# Side-chain substitutions in a minibinder against catechol O-methyltransferase

The starting design is an 89-residue minibinder that lies along a β-strand of its target, catechol O-methyltransferase from Phytophthora. The structures and binding effects described here, however plausible, are computed predictions rather than measurements.

Target sequence: MSSFSILESVTSRVTKVIAPMLSGKLQRNSAACLEFVKQNATRNDPASVIATIDSFAASNTMMNVGAGKGAIVDAEIRQKTPHVMAEIGAYTGYSTVRFASAQRDAAKTADIKSHYYSFEYSPEFAARVREMVSFAGLDDQVTVIEGAFSEQLHLLQDKTVDVRALD

Starting design: PPKKILIVLNFFLDNPEDLDLDLEFDEDGVADLDGPGSDVSQIPVLNGTEDATEEEREARKEYAKKELKAAIEFAKKQGLSKIRVIKNN

Predicted starting complex, target first:
Amino acid sequence: MSSFSILESVTSRVTKVIAPMLSGKLQRNSAACLEFVKQNATRNDPASVIATIDSFAASNTMMNVGAGKGAIVDAEIRQKTPHVMAEIGAYTGYSTVRFASAQRDAAKTADIKSHYYSFEYSPEFAARVREMVSFAGLDDQVTVIEGAFSEQLHLLQDKTVDVRALD
Amino acid sequence: PPKKILIVLNFFLDNPEDLDLDLEFDEDGVADLDGPGSDVSQIPVLNGTEDATEEEREARKEYAKKELKAAIEFAKKQGLSKIRVIKNN
Repeated sequence: MSSFSILESVTSRVTKVIAPMLSGKLQRNSAACLEFVKQNATRNDPASVIATIDSFAASNTMMNVGAGKGAIVDAEIRQKTPHVMAEIGAYTGYSTVRFASAQRDAAKTADIKSHYYSFEYSPEFAARVREMVSFAGLDDQVTVIEGAFSEQLHLLQDKTVDVRALD
Repeated sequence: PPKKILIVLNFFLDNPEDLDLDLEFDEDGVADLDGPGSDVSQIPVLNGTEDATEEEREARKEYAKKELKAAIEFAKKQGLSKIRVIKNN
């Protein structure tokens, strides 16, 4: 009891300014979005998943990048053909599916290998993002890392040097 | 040749100016990182906020600042020369 309380107090002091806070509505809508995709999108079809999430967001408050801003990033991905992408914050996995699919397609056209790393602080969102990625058929392209990028970025150091090891 | 890297940030902020970036952005939201020349860019994506308490809003700002600072330092180490910020509406 007392040792557990001591650890909680120390952890609370160290992490009190770090934790992202999301409303219960956003958390419920994230879970509902995943279920809506499972029921209405085509498995192994990222474009179908993206369109289905866009449809869900038309009637449900979402913290997604959206189709407009998503298209801007898609264009950057096509132009740059990145070997490695890192995403900080994933929420529903909308940007994860959208950008990882665009990265894979660009890399295929450029005849290079690529990989996408999604950093998600919330264990609950990370679990749902993994399900969304798997439904979209992107398990070989995406690695979901639970935690803050600032604390986990060391996991990328070796990966950016040898992209082949990630495939 | 160095690998091309792109970093995307999805933050829940009402006002992206709260990030206190010490960078000069053009009208497209692009700034140079003063690093070695590279085509790889970092594109922060800021989602709109909704029903959030003041405490939640402050925590999101502090988290975004910490994560963005780490992302910029990492990008500079990887030779990235540019960042783009996509503002909330």

Binder residues K4 to N10 pair, backbone to backbone, with target residues H83 to I88. The binder's first helix rests E67, A71 and F74 against target F149, and its fourth strand brings R84 and I86 to the target helix bearing K69, I72 and E76. Each design is made from the best one so far, called the incumbent.

1. Owing to I to R at position 5, G to A at 35, L to P at 46 and T to D at 49, the complex is predicted to weaken. In the pairing strand, I5 lies against target V84 and T160, whereas arginine keeps only V84. P46 gains contact with target L22 and M63, and D49 with S23 and L26, but the binder shifts and its I86 leaves target I72. No single substitution can be blamed.

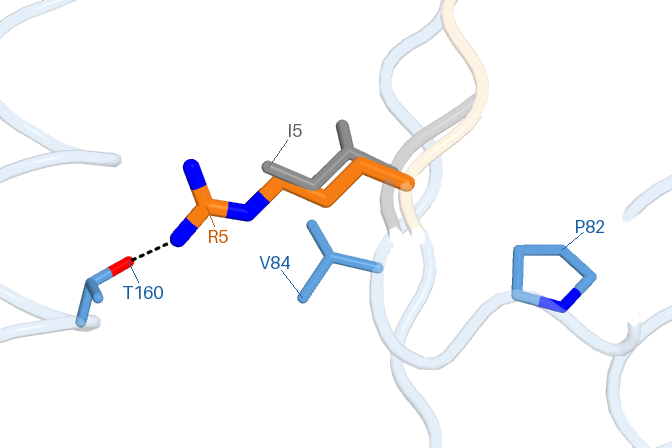
I to R at position 5, with the old side chain gray, the new one orange, and target P82, V84 and T160 blue. Dashes in these pictures mark polar contacts in a single prediction; a bond that most other predictions lack is treated as absent in the text.

2. Relative to the incumbent, a design with I to K at position 5, D to S at 51, K to R at 66 and N to E at 89 is expected to bind worse. The binder moves, K5 only grazes the target, and helix position 66 loses its salt bridge to target E151. Together with design 1, this suggests that a long, charged side chain replaces I5 poorly, though neither design isolates it.

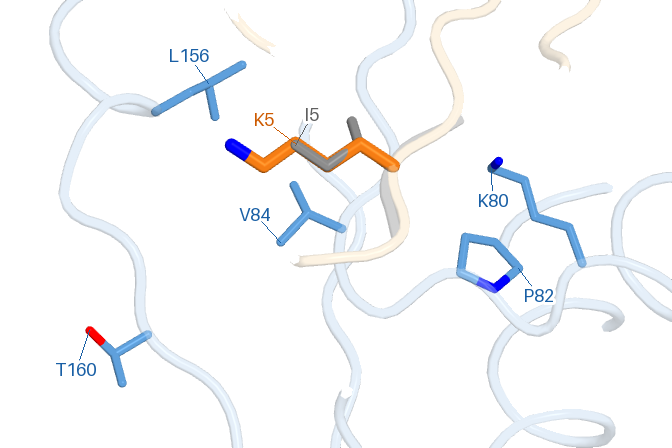
I to K at position 5, with target K80, P82, V84 and T160.

3. The substitution is K to P at position 87, and predicted affinity is maintained. This loop residue hydrogen-bonds to target K69 through its backbone, and proline keeps that bond despite a shift in pose. The lysine side chain appears dispensable, but a tie leaves the incumbent in place.

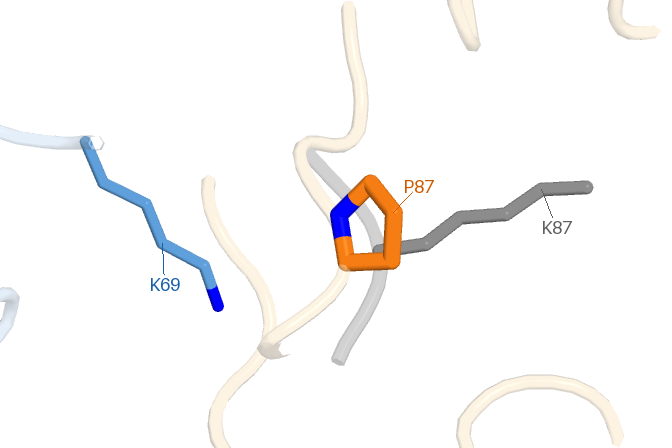
K to P at position 87, with target K69.

4. The binder with G to P at position 48 is modelled as comparable to the incumbent. Neither residue makes lasting contact with the target, and the loop seems to accept proline's more restricted backbone.

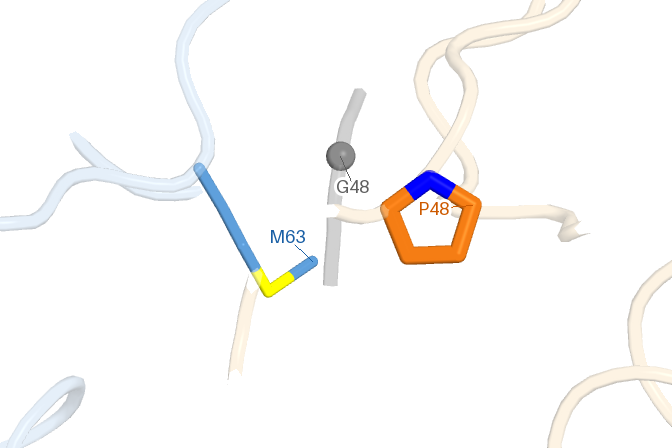
G to P at position 48, with target M63.

5. With V to A at position 8, the complex is predicted to hold about as well as before. Alanine keeps the strand's backbone bonds to target A86 and I88 and still touches F99. The pairing probably matters more here than valine's extra bulk.

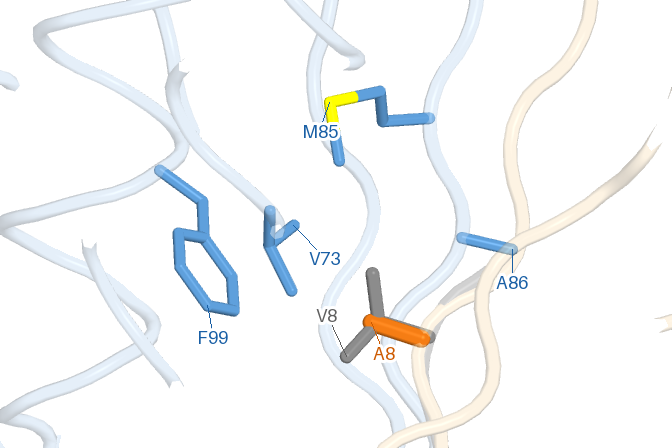
V to A at position 8, with target V73, M85, A86 and F99.

6. Relative to the incumbent, V to I at position 40 is expected to give about the same binding. Valine, in the third strand, only brushes target K80, and isoleucine finds no regular partner, so the added carbon apparently has little to contribute.

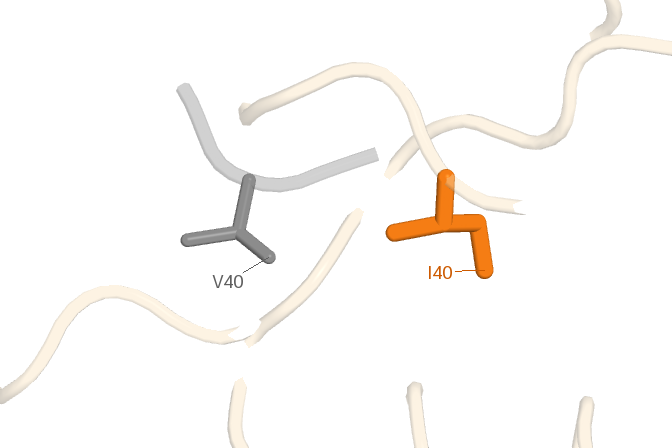
V to I at position 40, with the old binder laid onto the new pose and no target residue near enough to draw.

7. The substitutions are K to Q at position 4, V to F at 8, I to N at 43 and D to H at 51, and predicted affinity worsens. F8 reaches target V73 and M85 as well as F99, but the binder moves. Its N10, E67 and I86 lose their contacts with target E87, I88 and I72, respectively. The large ring may displace the binder, although the other substitutions could also be responsible.

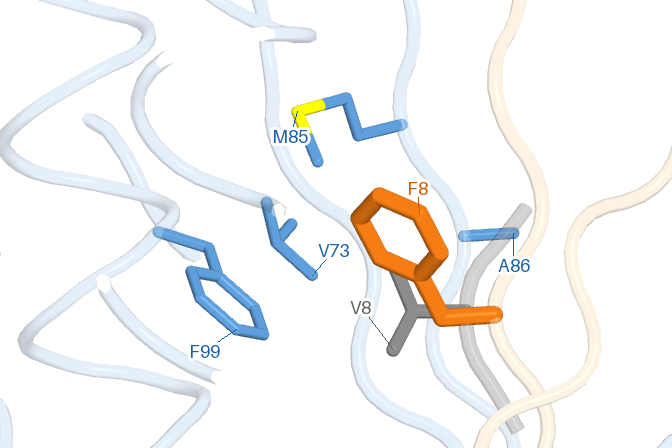
V to F at position 8, with target V73, M85, A86 and F99.

8. The binder with K to S at position 3, N to D at 47, E to D at 50 and E to V at 67 is predicted to be far weaker than the incumbent. It cannot be placed reliably, so only the old contacts offer clues. Helix residue E67 hydrogen-bonds to the backbone of target F149 and S150 and to the S150 side chain, which valine's side chain cannot do. That is a plausible cause, but the other replaced residues also touch the target.

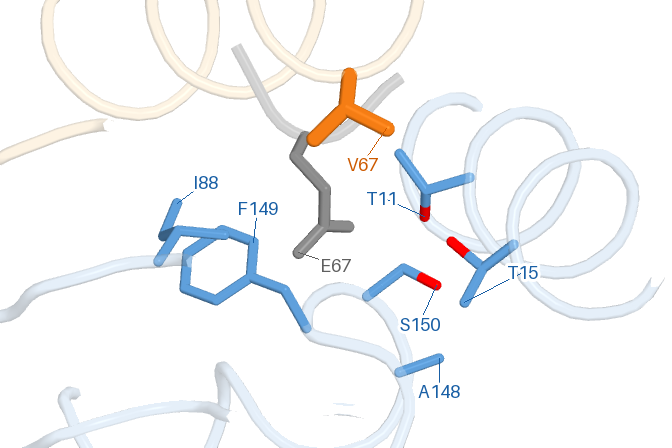
E to V at position 67, with target I88, A148, F149 and S150.

9. Owing to A to E at position 71, the modelled complex weakens. The helix alanine sits against target F149, while glutamate meets I88 instead. This substitution is isolated, and its likely cost is placing a larger, charged group among nonpolar side chains.

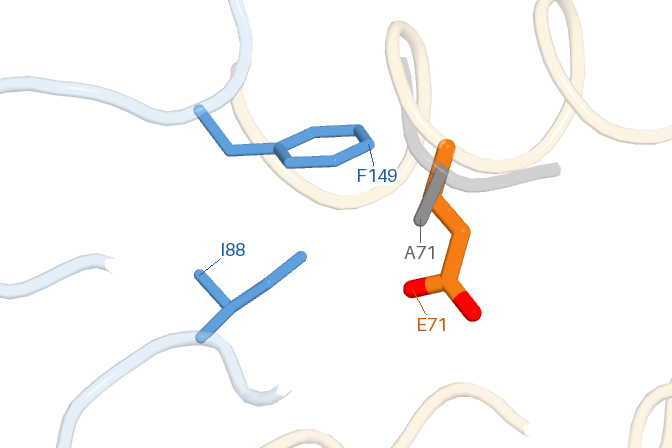
A to E at position 71, with target I88 and F149.

10. Relative to the incumbent, a design with N to R at position 10, S to E at 41, R to T at 60 and Q to N at 78 is expected to bind worse. Strand residue N10 hydrogen-bonds to target E87, G89 and S95; arginine trades these for a bond to the M63 backbone. E41 forms a salt bridge with target K80 but approaches the like charge of E76, and position 78 loses its bond to target T160. The pose shifts, and any of these changes may contribute.

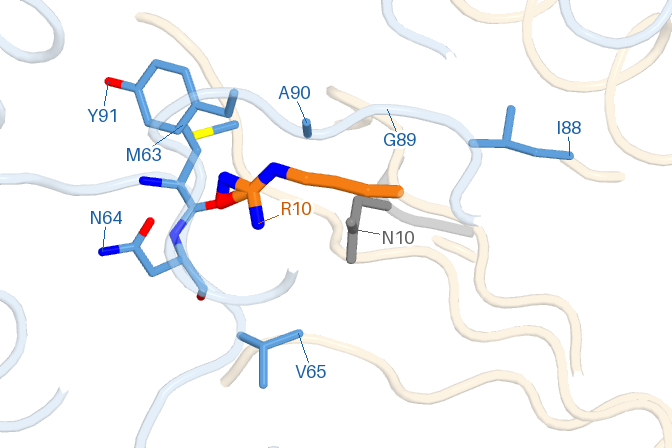
N to R at position 10, with target M63, N64, I88, G89 and Y91.

11. The substitutions are K to S at position 3, E to D at 50, A to E at 59 and F to M at 74, and computed affinity falls. The new pose is too uncertain to interpret. In the incumbent, F74 covers target F149, L153 and L156, a patch that flexible methionine may fill less well. However, the substitutions at 3 and 50 also occur in design 8, so they are suspects too.

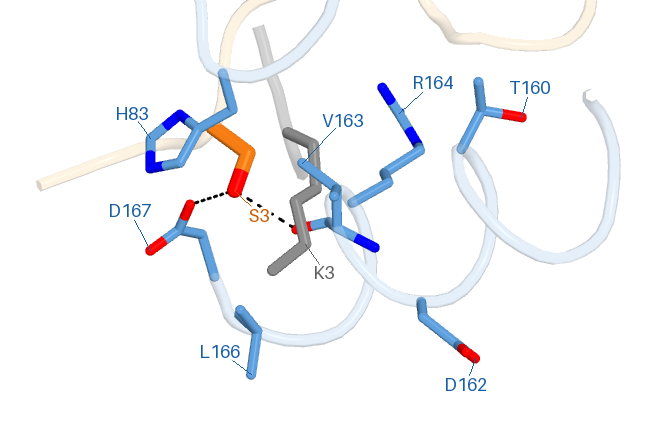
K to S at position 3, with target H83, T160, D162 and V163.

12. The binder with E to P at position 50 is predicted to be on a par with the incumbent. The loop gives up glutamate's contacts with target L26 and T61, which suggests that they contribute little.

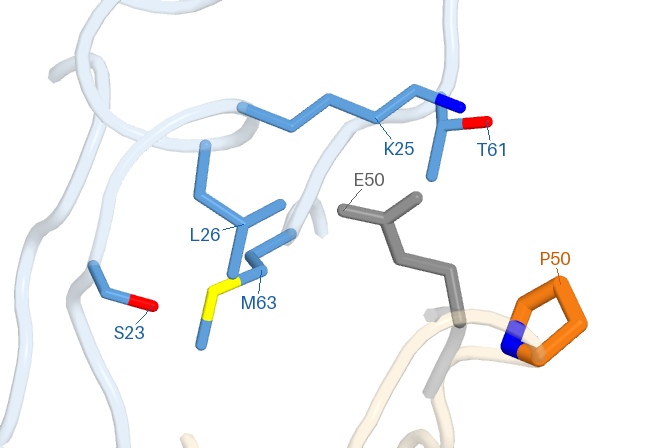
E to P at position 50, with target S23, K25, L26 and T61.

13. Owing to L to G at position 9, D to R at 32, G to P at 48 and Y to F at 63, the complex is predicted to strengthen greatly. In the helix, Y63 touches target Y121, while F63 also reaches A19, P20 and A148. Removing the hydroxyl may let the ring settle among these nonpolar neighbours. Strand position 9 gives up most of its contact with target I88, R32 in the second strand has no lasting target partner, and P48, neutral alone in design 4, skims target M63. The credit cannot be divided, and all four substitutions pass into the new incumbent.

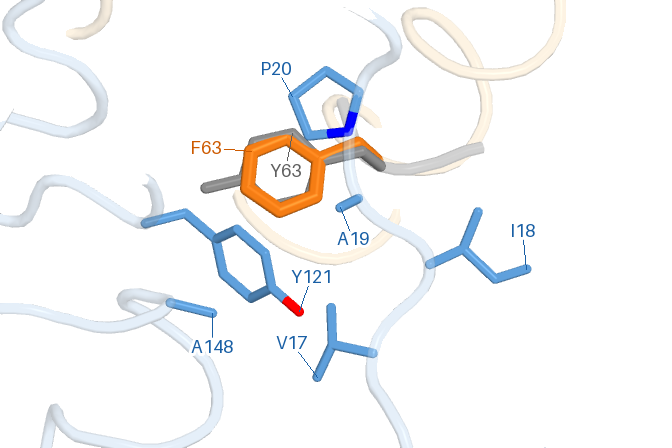
Y to F at position 63, with target A19, P20, Y121 and A148.

14. Relative to this incumbent, I to E at position 86 is expected to weaken binding. Isoleucine lies across target K69 and I72, whereas glutamate keeps only K69, and binder N88 loses its hydrogen bond to that lysine. Nonpolar packing seems more useful here than a charge opposite to the lysine's.

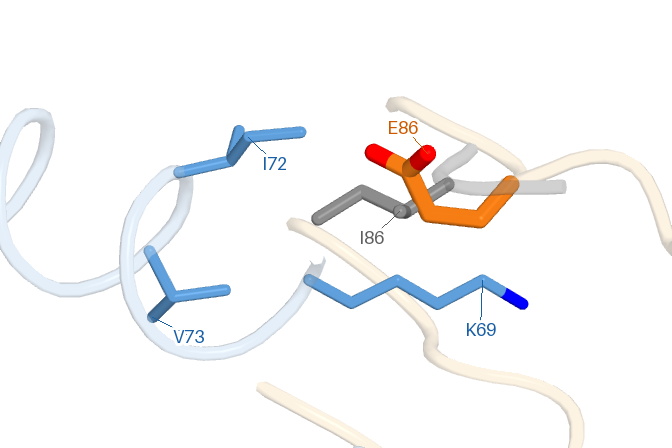
I to E at position 86, with target K69, I72 and V73.

15. The substitutions are L to Y at position 6, N to S at 10, D to N at 39 and K to M at 82, and predicted affinity drops sharply. Y6 exchanges leucine's contacts with target I77 and K80 for V73 and E76. The shorter S10 keeps its backbone pairing but loses the bonds to target G89 and S95, and binder I86 parts from target I72. Positions 39 and 82 have little or no target contact beforehand, so the substitutions at 6 and 10 are the likelier causes.

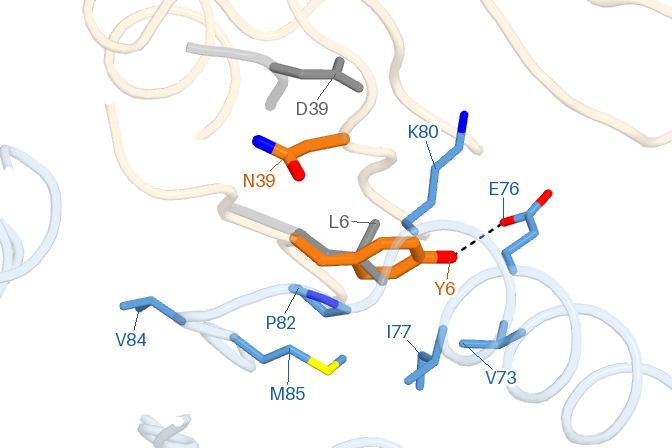
L to Y at position 6 and D to N at 39, with target V73, E76, I77, K80 and M85.

16. The binder with G to S at position 35 is predicted to be stronger than the incumbent, and replaces it. Neither loop residue keeps contact with the target, so the contacts do not explain the gain. Serine might restrain the loop, but that is conjecture; alanine here belongs to the unsuccessful design 1, where its own effect is unknown.

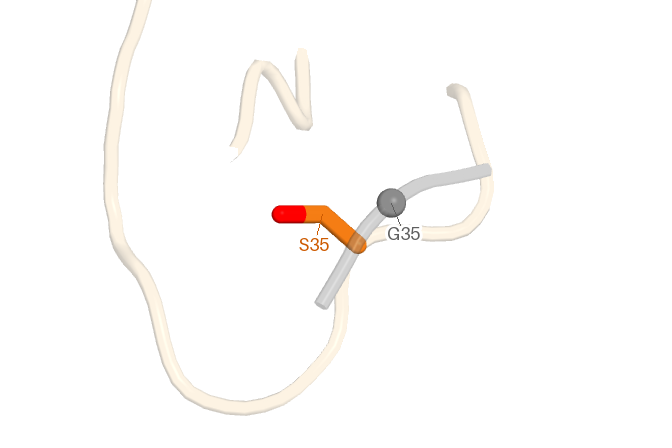
G to S at position 35, with no target residue near enough to draw.

Design 16 is the best overall. It carries L to G at position 9, D to R at 32, G to S at 35, G to P at 48 and Y to F at 63, and is predicted to bind far better than the starting design, with a confidently modelled interface.

Final design: PPKKILIVGNFFLDNPEDLDLDLEFDEDGVARLDSPGSDVSQIPVLNPTEDATEEEREARKEFAKKELKAAIEFAKKQGLSKIRVIKNN

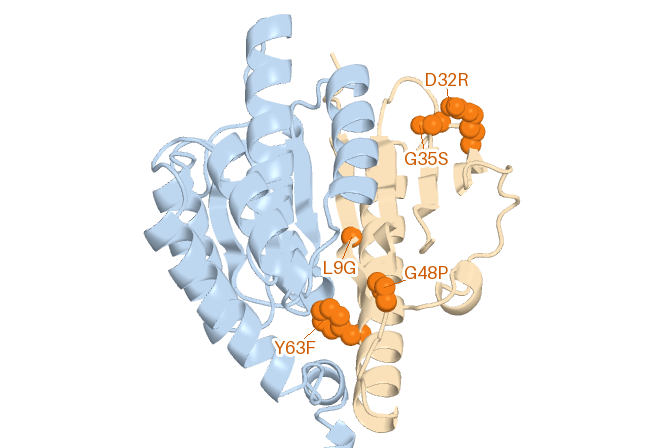
The final complex, with the target pale blue, the binder pale orange and side chains that differ from the start as orange spheres.

The predictions favor a binder that pairs residues 4 to 10 with target H83 to I88. Along this stretch they support nonpolar I5 and L6, a small side chain at 8, and asparagine at 10 to hydrogen-bond with target G89 and S95. In the helix they favor E67 for bonding to target F149 and S150, with small A71 and aromatic F74 against F149, and phenylalanine at 63, which finally rests on target M21. Most of these preferences are inferred from grouped substitutions. Single substitutions support serine at 35, alanine at 71 and isoleucine at 86, and show that proline is tolerated at loop positions 48, 50 and 87. The predictions argue against glutamate at 71 or 86 and, less certainly, against long positive side chains at 5 or 10 and aromatic rings at 6 or 8.